Mutating a nanobody against a YlxR domain protein

A glutamate on one helix of the target, a YlxR domain-containing protein from Chloroflexota, lay in the middle of the binding site, ringed by side chains of the starting nanobody. Every structure and binding outcome here was computed, not measured.

Target sequence: MMSPKHIPLRTCVQCRQVKPKRELVRVVRSPQGTVEVDERGKAAGRGAYLCRNRVCWERALAGDRLGHALEIKISATDRERLAEYSCRFPAVEQEPADREKGERAAALAES

Starting nanobody: DVQLQASGGGSVQAGGSLRLSCVASQNVFWRMLVGWYRQVPGSQRERVALILGSYEEYAGSVEGRFTISRDNAKNSIYLQMNNLKPEDSAVYYCRAIGSGSYWGQGTQVTVSS

Structure prediction before any mutation:
Amino acid sequence: MMSPKHIPLRTCVQCRQVKPKRELVRVVRSPQGTVEVDERGKAAGRGAYLCRNRVCWERALAGDRLGHALEIKISATDRERLAEYSCRFPAVEQEPADREKGERAAALAES
Amino acid sequence: DVQLQASGGGSVQAGGSLRLSCVASQNVFWRMLVGWYRQVPGSQRERVALILGSYEEYAGSVEGRFTISRDNAKNSIYLQMNNLKPEDSAVYYCRAIGSGSYWGQGTQVTVSS
């Protein structure tokens, strides 16, 4: 039988980028209404995906996109647990000055 | 690496007000999940209020009486506590989660009848 996909792709709910599923973390609303990380991708419930980087997690927890995708208001307890989980990912550092990346003026022109 | 300094506790009569402050050593509160917690001796530390972006949440026991706020220019968060009750007496702590998980030193709040 024809298999159209060799690499499963998913969309990060926060940044909207399409990435291989393995580069994303599934966050699930359980049938009991808790929001938790689903490491294996097999947990029952409505799911959404986030990139394995801290910026997407920080923005997702500060904004509404994750809760809307899961159709739930994420509880304070679940936000704390999700925030603690996100500490494992590297922060994206946007250094205003870096000797090998050229000058600040060039970086601003690129934006 | 982030240091949090909580202050503003004290003694007050029931019905009174206090304002707690928490200052961070770096300008990081704008992106962190930040909150106030309290602890009575012999009990677990309990969450009082959280703030992250436009999200705010309060424990039911303080809703309508306490307000969390943030001033990013001063690297500070606050807890305005109005209509204080004796059961609000506790050591209050600030916490920030984002680039790590950090706790401030406690500040004592004592509310007398």

Residues are numbered sequentially along each chain, not by an antibody scheme. The glutamate was the target's E80. It took a hydrogen bond from the binder's framework Y37 and formed a salt bridge with framework R47, which also hydrogen-bonded to target T77. Nearby, binder R95 paired with target E84. All mutations were in the binder, and the starting design served as the first lead.

The first variant combined L52W in CDR2 with I97K in CDR3. L52 had rested against target L61 and A62, and I97 against target E80, A83 and E84. With these mutations, the predicted hold on the target loosened. No reliable binding position emerged. Tryptophan may have been too bulky, or lysine a poor substitute for a compact nonpolar group, even beside acids.

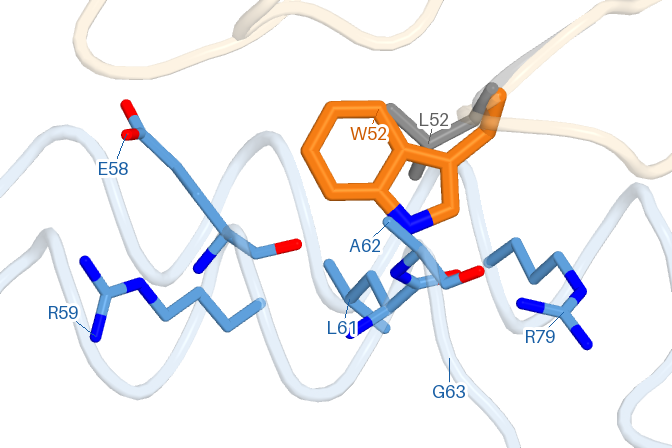
L52W is overlaid on the earlier pose near target L61, A62 and R79, with the old side chain gray, the new one orange and target residues blue. In every panel, a dashed line is a polar contact in that particular model; a bond that most other predictions lack is treated as absent in the text.

L33Q and L50D came next. L33 in CDR1 had touched target R79, E80 and A83, while L50 in CDR2 lay against target A76. Versus the current lead, this variant was probably the weaker binder. Its placement was uncertain. Both mutations put polar groups where leucines had covered the helix, and burying such groups is costly unless they find partners.

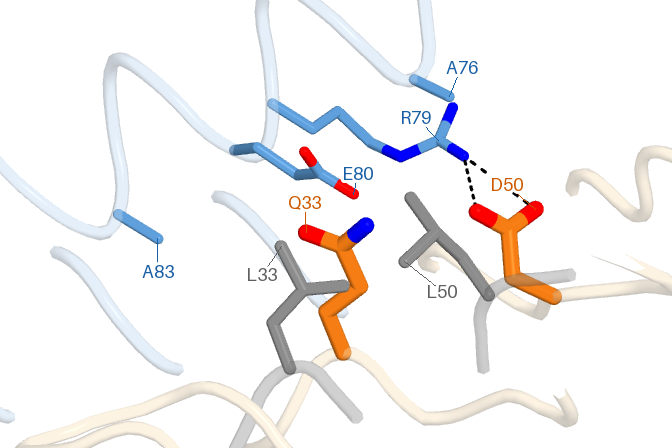
L33Q and L50D are shown with target A76, R79, E80 and A83.

I97L was then paired with G98N in CDR3. I97 had met target E80, A83 and E84, and G98 had only grazed target R54 and C87. In the model, this mutant looked like a step backward. It found no convincing pose. Leucine branches differently from isoleucine, and asparagine needs more room than glycine, so either could have disturbed the loop.

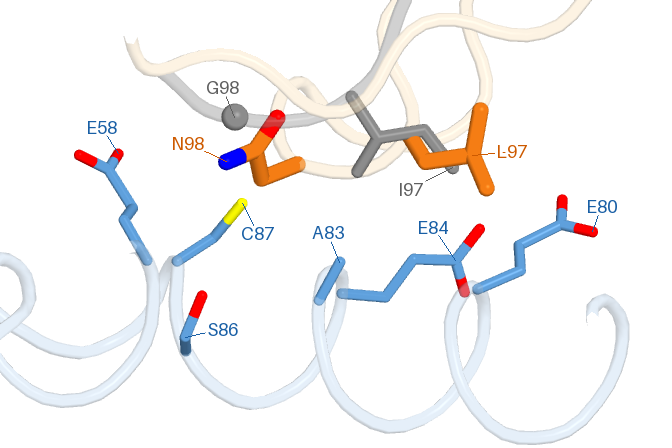
I97L and G98N appear near target E80, A83, E84 and C87.

Another variant carried L52I and Y55W, both in CDR2, where L52 had contacted target L61 and A62, and Y55 target R79. It was predicted to bind more strongly and became the current lead. I52 kept the same partners, while W55 reached both R79 and A76. The larger ring plausibly covered more of the helix, which suits a small alanine beside the long stem of an arginine, although I52 may also have contributed.

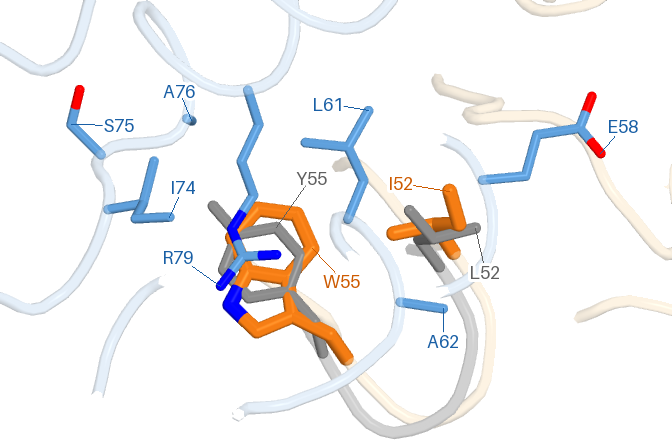
Y55W and L52I are shown beside target L61, A62, A76 and R79.

On this background, I97L was tried with S99E. I97 now sat against target A83 and E84, and S99 in CDR3 skimmed target R54. The modelled complex was less tight than that of the current lead. Its geometry was unresolved, so nothing showed the new glutamate pairing with R54. The extra acid may have been unwelcome near target E84, or the leucine may have fitted poorly.

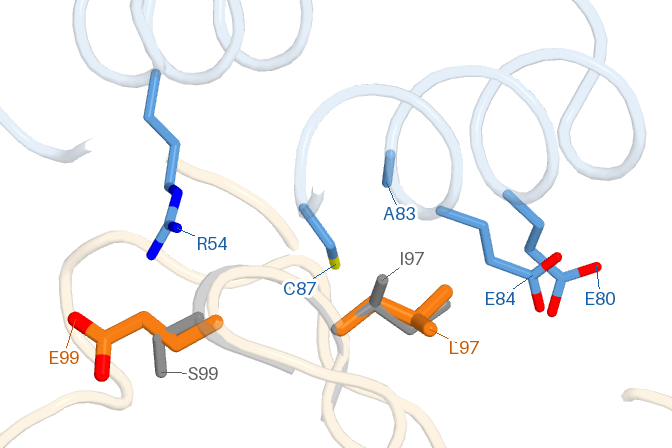
I97L and S99E are overlaid on the earlier pose near target R54, A83 and E84.

L33Y and R95A replaced the leucine touching target R79, E80 and A83 and the CDR3 arginine paired with target E84. With both made, binding was likely to be far poorer. The binder could not be placed reliably. Alanine cannot form a salt bridge, and tyrosine may have crowded the helix.

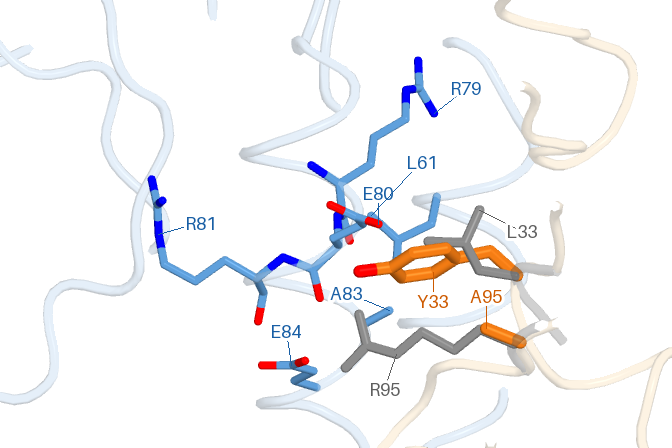
L33Y and R95A are overlaid on the earlier pose near target R79, E80, A83 and E84.

L33F with I97L altered two nonpolar side chains that shared target A83, with L33 also meeting target R79 and E80, and I97 target E84. The computed grip weakened. Again no clear pose formed. Both positions stayed hydrophobic, which suggests that shape mattered too, though neither mutation was tested alone.

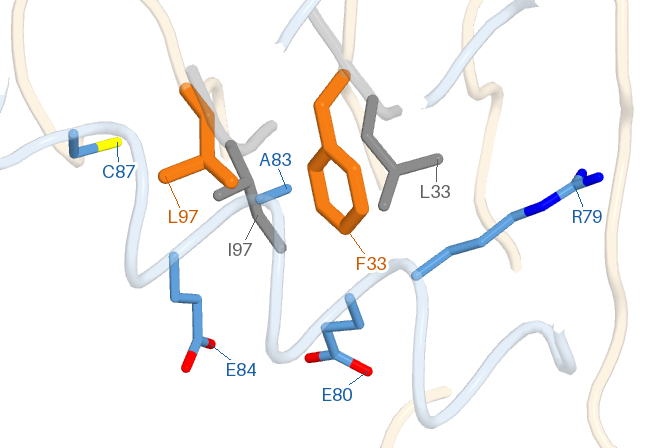
I97L and L33F are shown around target E80, A83 and E84.

R95H and G100I changed the partner of target E84 and a CDR3 glycine in faint contact with target C87. Against the current lead, this was probably a much weaker binder. It lacked a dependable pose. Histidine is shorter than arginine and mostly neutral, so it would struggle to maintain the salt bridge.

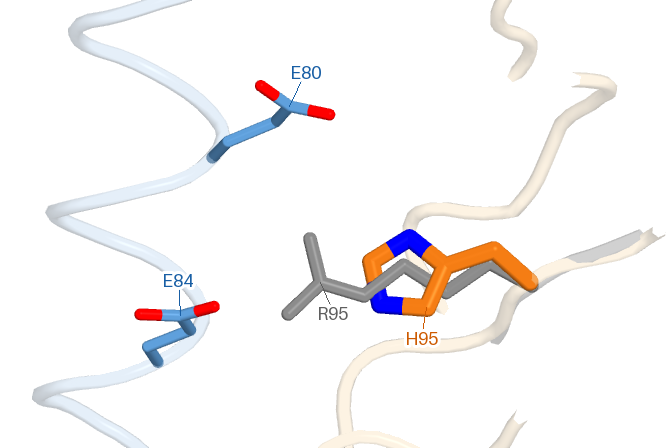
R95H is overlaid on the earlier pose beside target E80 and E84.

G100I was also combined with S99Q, at positions that had brushed target C87 and R54 respectively. By prediction, this mutant looked like a wash, and the current lead stayed. The pose shifted, with Q99 grazing C87 and I100 making no lasting contact. Binder Y37 lost its packing against target E80, and binder G98 lost a backbone hydrogen bond to R54. Since G100I was tolerated here, R95H was the likelier culprit in the preceding variant.

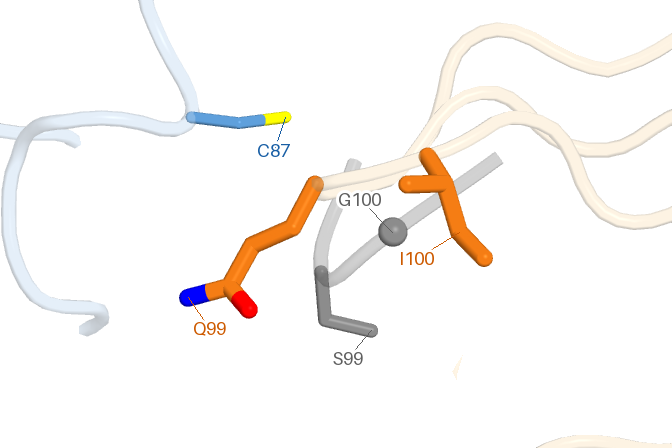
S99Q and G100I are shown near target C87, with the old binder overlaid on the new pose.

L33G and G98E followed. L33 had covered target R79, E80 and A83, and the backbone of G98 hydrogen-bonded to target R54. The variant was computed to bind far less strongly than the current lead. No trustworthy arrangement appeared. Losing the leucine could have left a cavity, while a side chain at 98 could have distorted the backbone facing R54.

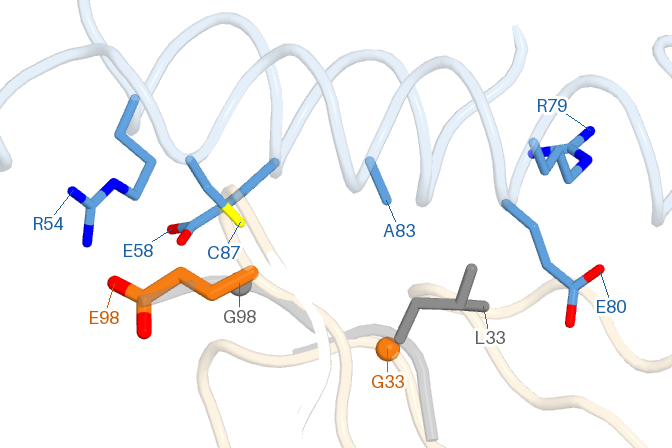
G98E and L33G are overlaid on the earlier pose near target R54, R79, E80 and A83.

G98E was next joined by L50G, altering the same hydrogen-bonding glycine and a leucine now lying against target A76 and E80. The predicted complex was much looser than the current lead's. Its pose was undefined. As before, a leucine was stripped away while an acid replaced a glycine, so the causes could not be separated.

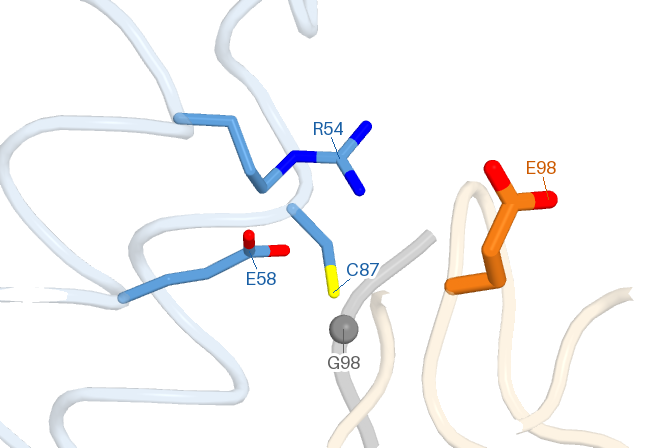
G98E is shown with target R54, E58 and C87.

E57D and G100S were small changes to a CDR2 residue touching target A76 and the glycine skimming target C87. With them, binding was likely to be better, and the variant became the current lead. The pose moved, D57 still met A76, and S100 had no consistent partner. These contacts did not explain the gain.

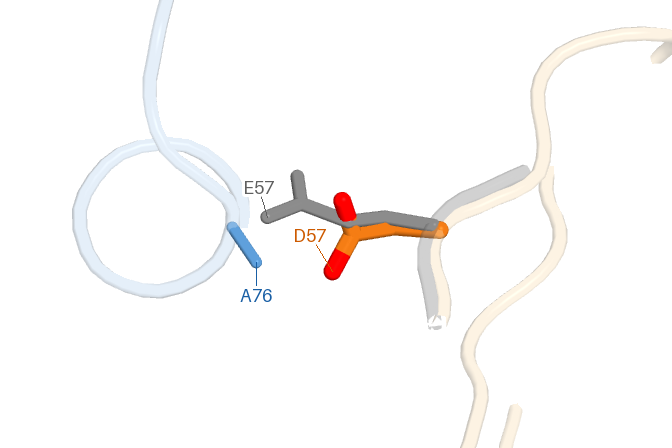
E57D is shown beside target A76, with the old binder overlaid on the new pose.

G53N was then made with R95H. G53 in CDR2 had lightly touched target A62, and R95 now bridged both target E80 and E84. The modelled hold loosened sharply. The binder had no settled position. Removing the positive charge from two acids was a likely cause, though asparagine may also have crowded CDR2.

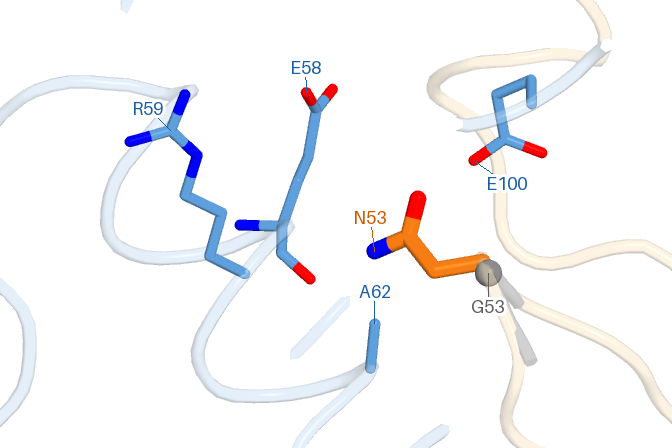
G53N is overlaid on the earlier pose near target E58, R59 and A62.

I51E and G53M changed a CDR2 isoleucine with no regular target contact and the glycine beside target A62. Versus the current lead, this was probably a far weaker binder. No pose could be trusted. Position 51 usually points into a nanobody's core, where a charge is destabilizing, and position 53 may have lacked room for a sizeable side chain.

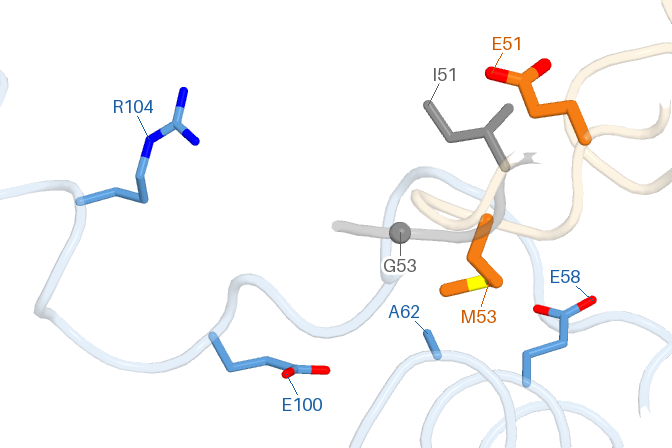
G53M and I51E are shown with target E58, A62, E100 and R104.

W30R and R31F lay in CDR1. W30 had made no stable contact, while R31 touched target E58 but also sat near the like charge of target R54. In the model, this mutant looked like a large improvement, and it became the current lead. Neither new residue contacted the target steadily. Instead the pose shifted, bringing binder M32 against target R54, E58 and A83. Binder L33 let go of target R79 and A83, and binder I97 of target E80. Relieving the repulsion may have let the loop settle closer, though the share due to W30R was unknown.

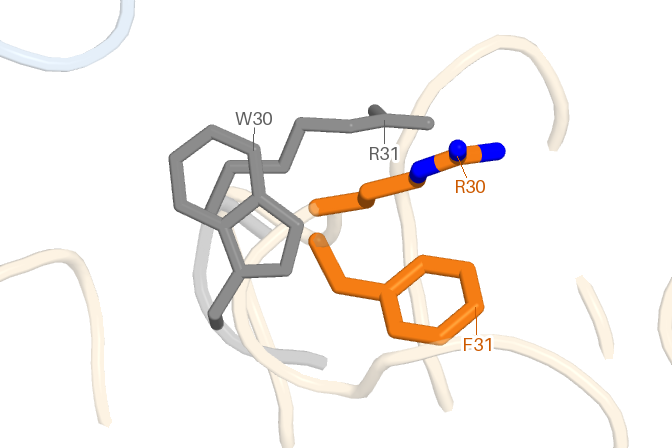
W30R and R31F are shown with the old binder overlaid on the new pose and no target residue near enough to draw.

M32W and D57W replaced the methionine lying among target R54, E58 and A83 and an aspartate just reaching target A76. The variant was predicted to bind less strongly than the current lead. W32 hydrogen-bonded to E58 and touched E58, A83 and target L61, but not R54. W57 leaned on A76, while binder W55 lost contact with target A62. The rigid rings may have won their contacts at the expense of the overall fit.

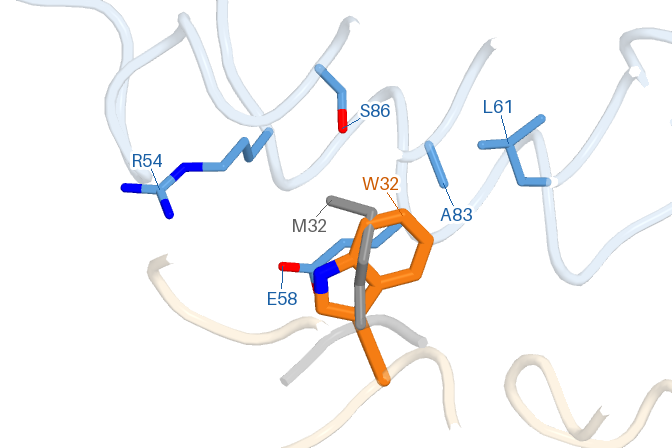
M32W is shown among target R54, E58, L61 and A83.

M32R and S99V changed the same methionine and a serine skirting target R54 and C87. The computed complex was far less tight than the current lead's. R32 touched C87 and sat close to R54, while V99 only brushed C87 and target E84. Binder F31 gained target E58 and binder L33 regained target R79 and A83, but binder I52 lost R79. Repulsion from R54 and the loss of methionine's fit were plausible causes.

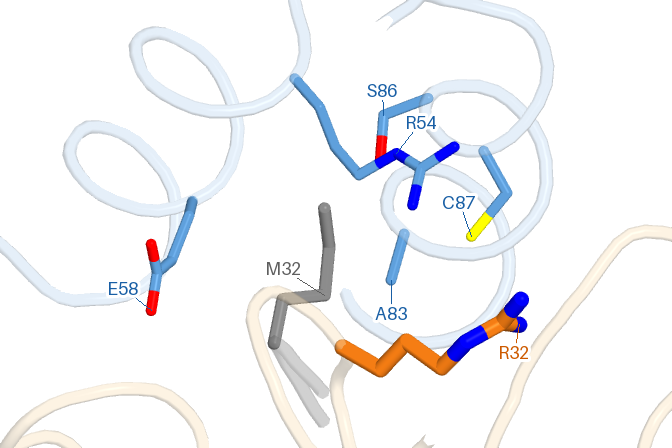
M32R is shown near target R54, E58, A83 and C87.

The best design overall thus carried W30R, R31F, L52I, Y55W, E57D and G100S. It was predicted to bind far better than the start, with a confidently modelled interface.

Final nanobody: DVQLQASGGGSVQAGGSLRLSCVASQNVFRFMLVGWYRQVPGSQRERVALIIGSWEDYAGSVEGRFTISRDNAKNSIYLQMNNLKPEDSAVYYCRAIGSSSYWGQGTQVTVSS

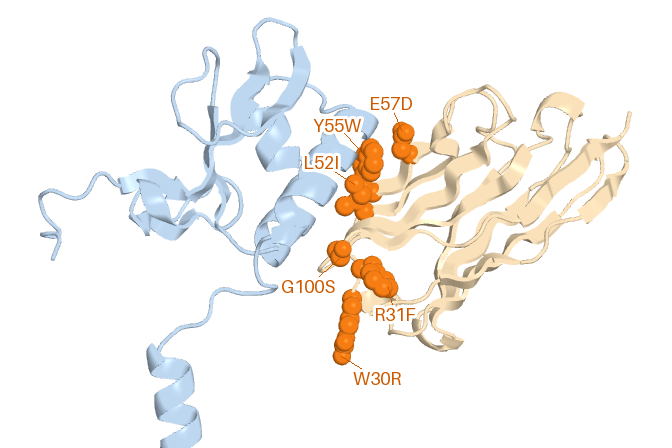
The final complex has the target in pale blue, the binder in pale orange and the mutated side chains as orange spheres.

For this target, the predictions favored a charged, polar anchor surrounded by well-fitted nonpolar side chains. The anchor was binder Y37, R47 and R95 around target E80, with R47 also engaging target T77 and R95 target E84. Binder L33 and L50 flanked E80, and binder I97 covered target A83. In CDR2, branched I52 suited target L61, A62 and R79, and the broad ring of W55 spanned target A62, A76 and R79. In CDR1, flexible, uncharged M32 fitted among target R54, E58 and A83.

The predictions disfavored positive charge close to target R54, loss of binder R95, replacement of binder L33, L50 or I97, and larger residues at binder G53 or G98. Because mutations always came in pairs, these are patterns across variants rather than isolated effects.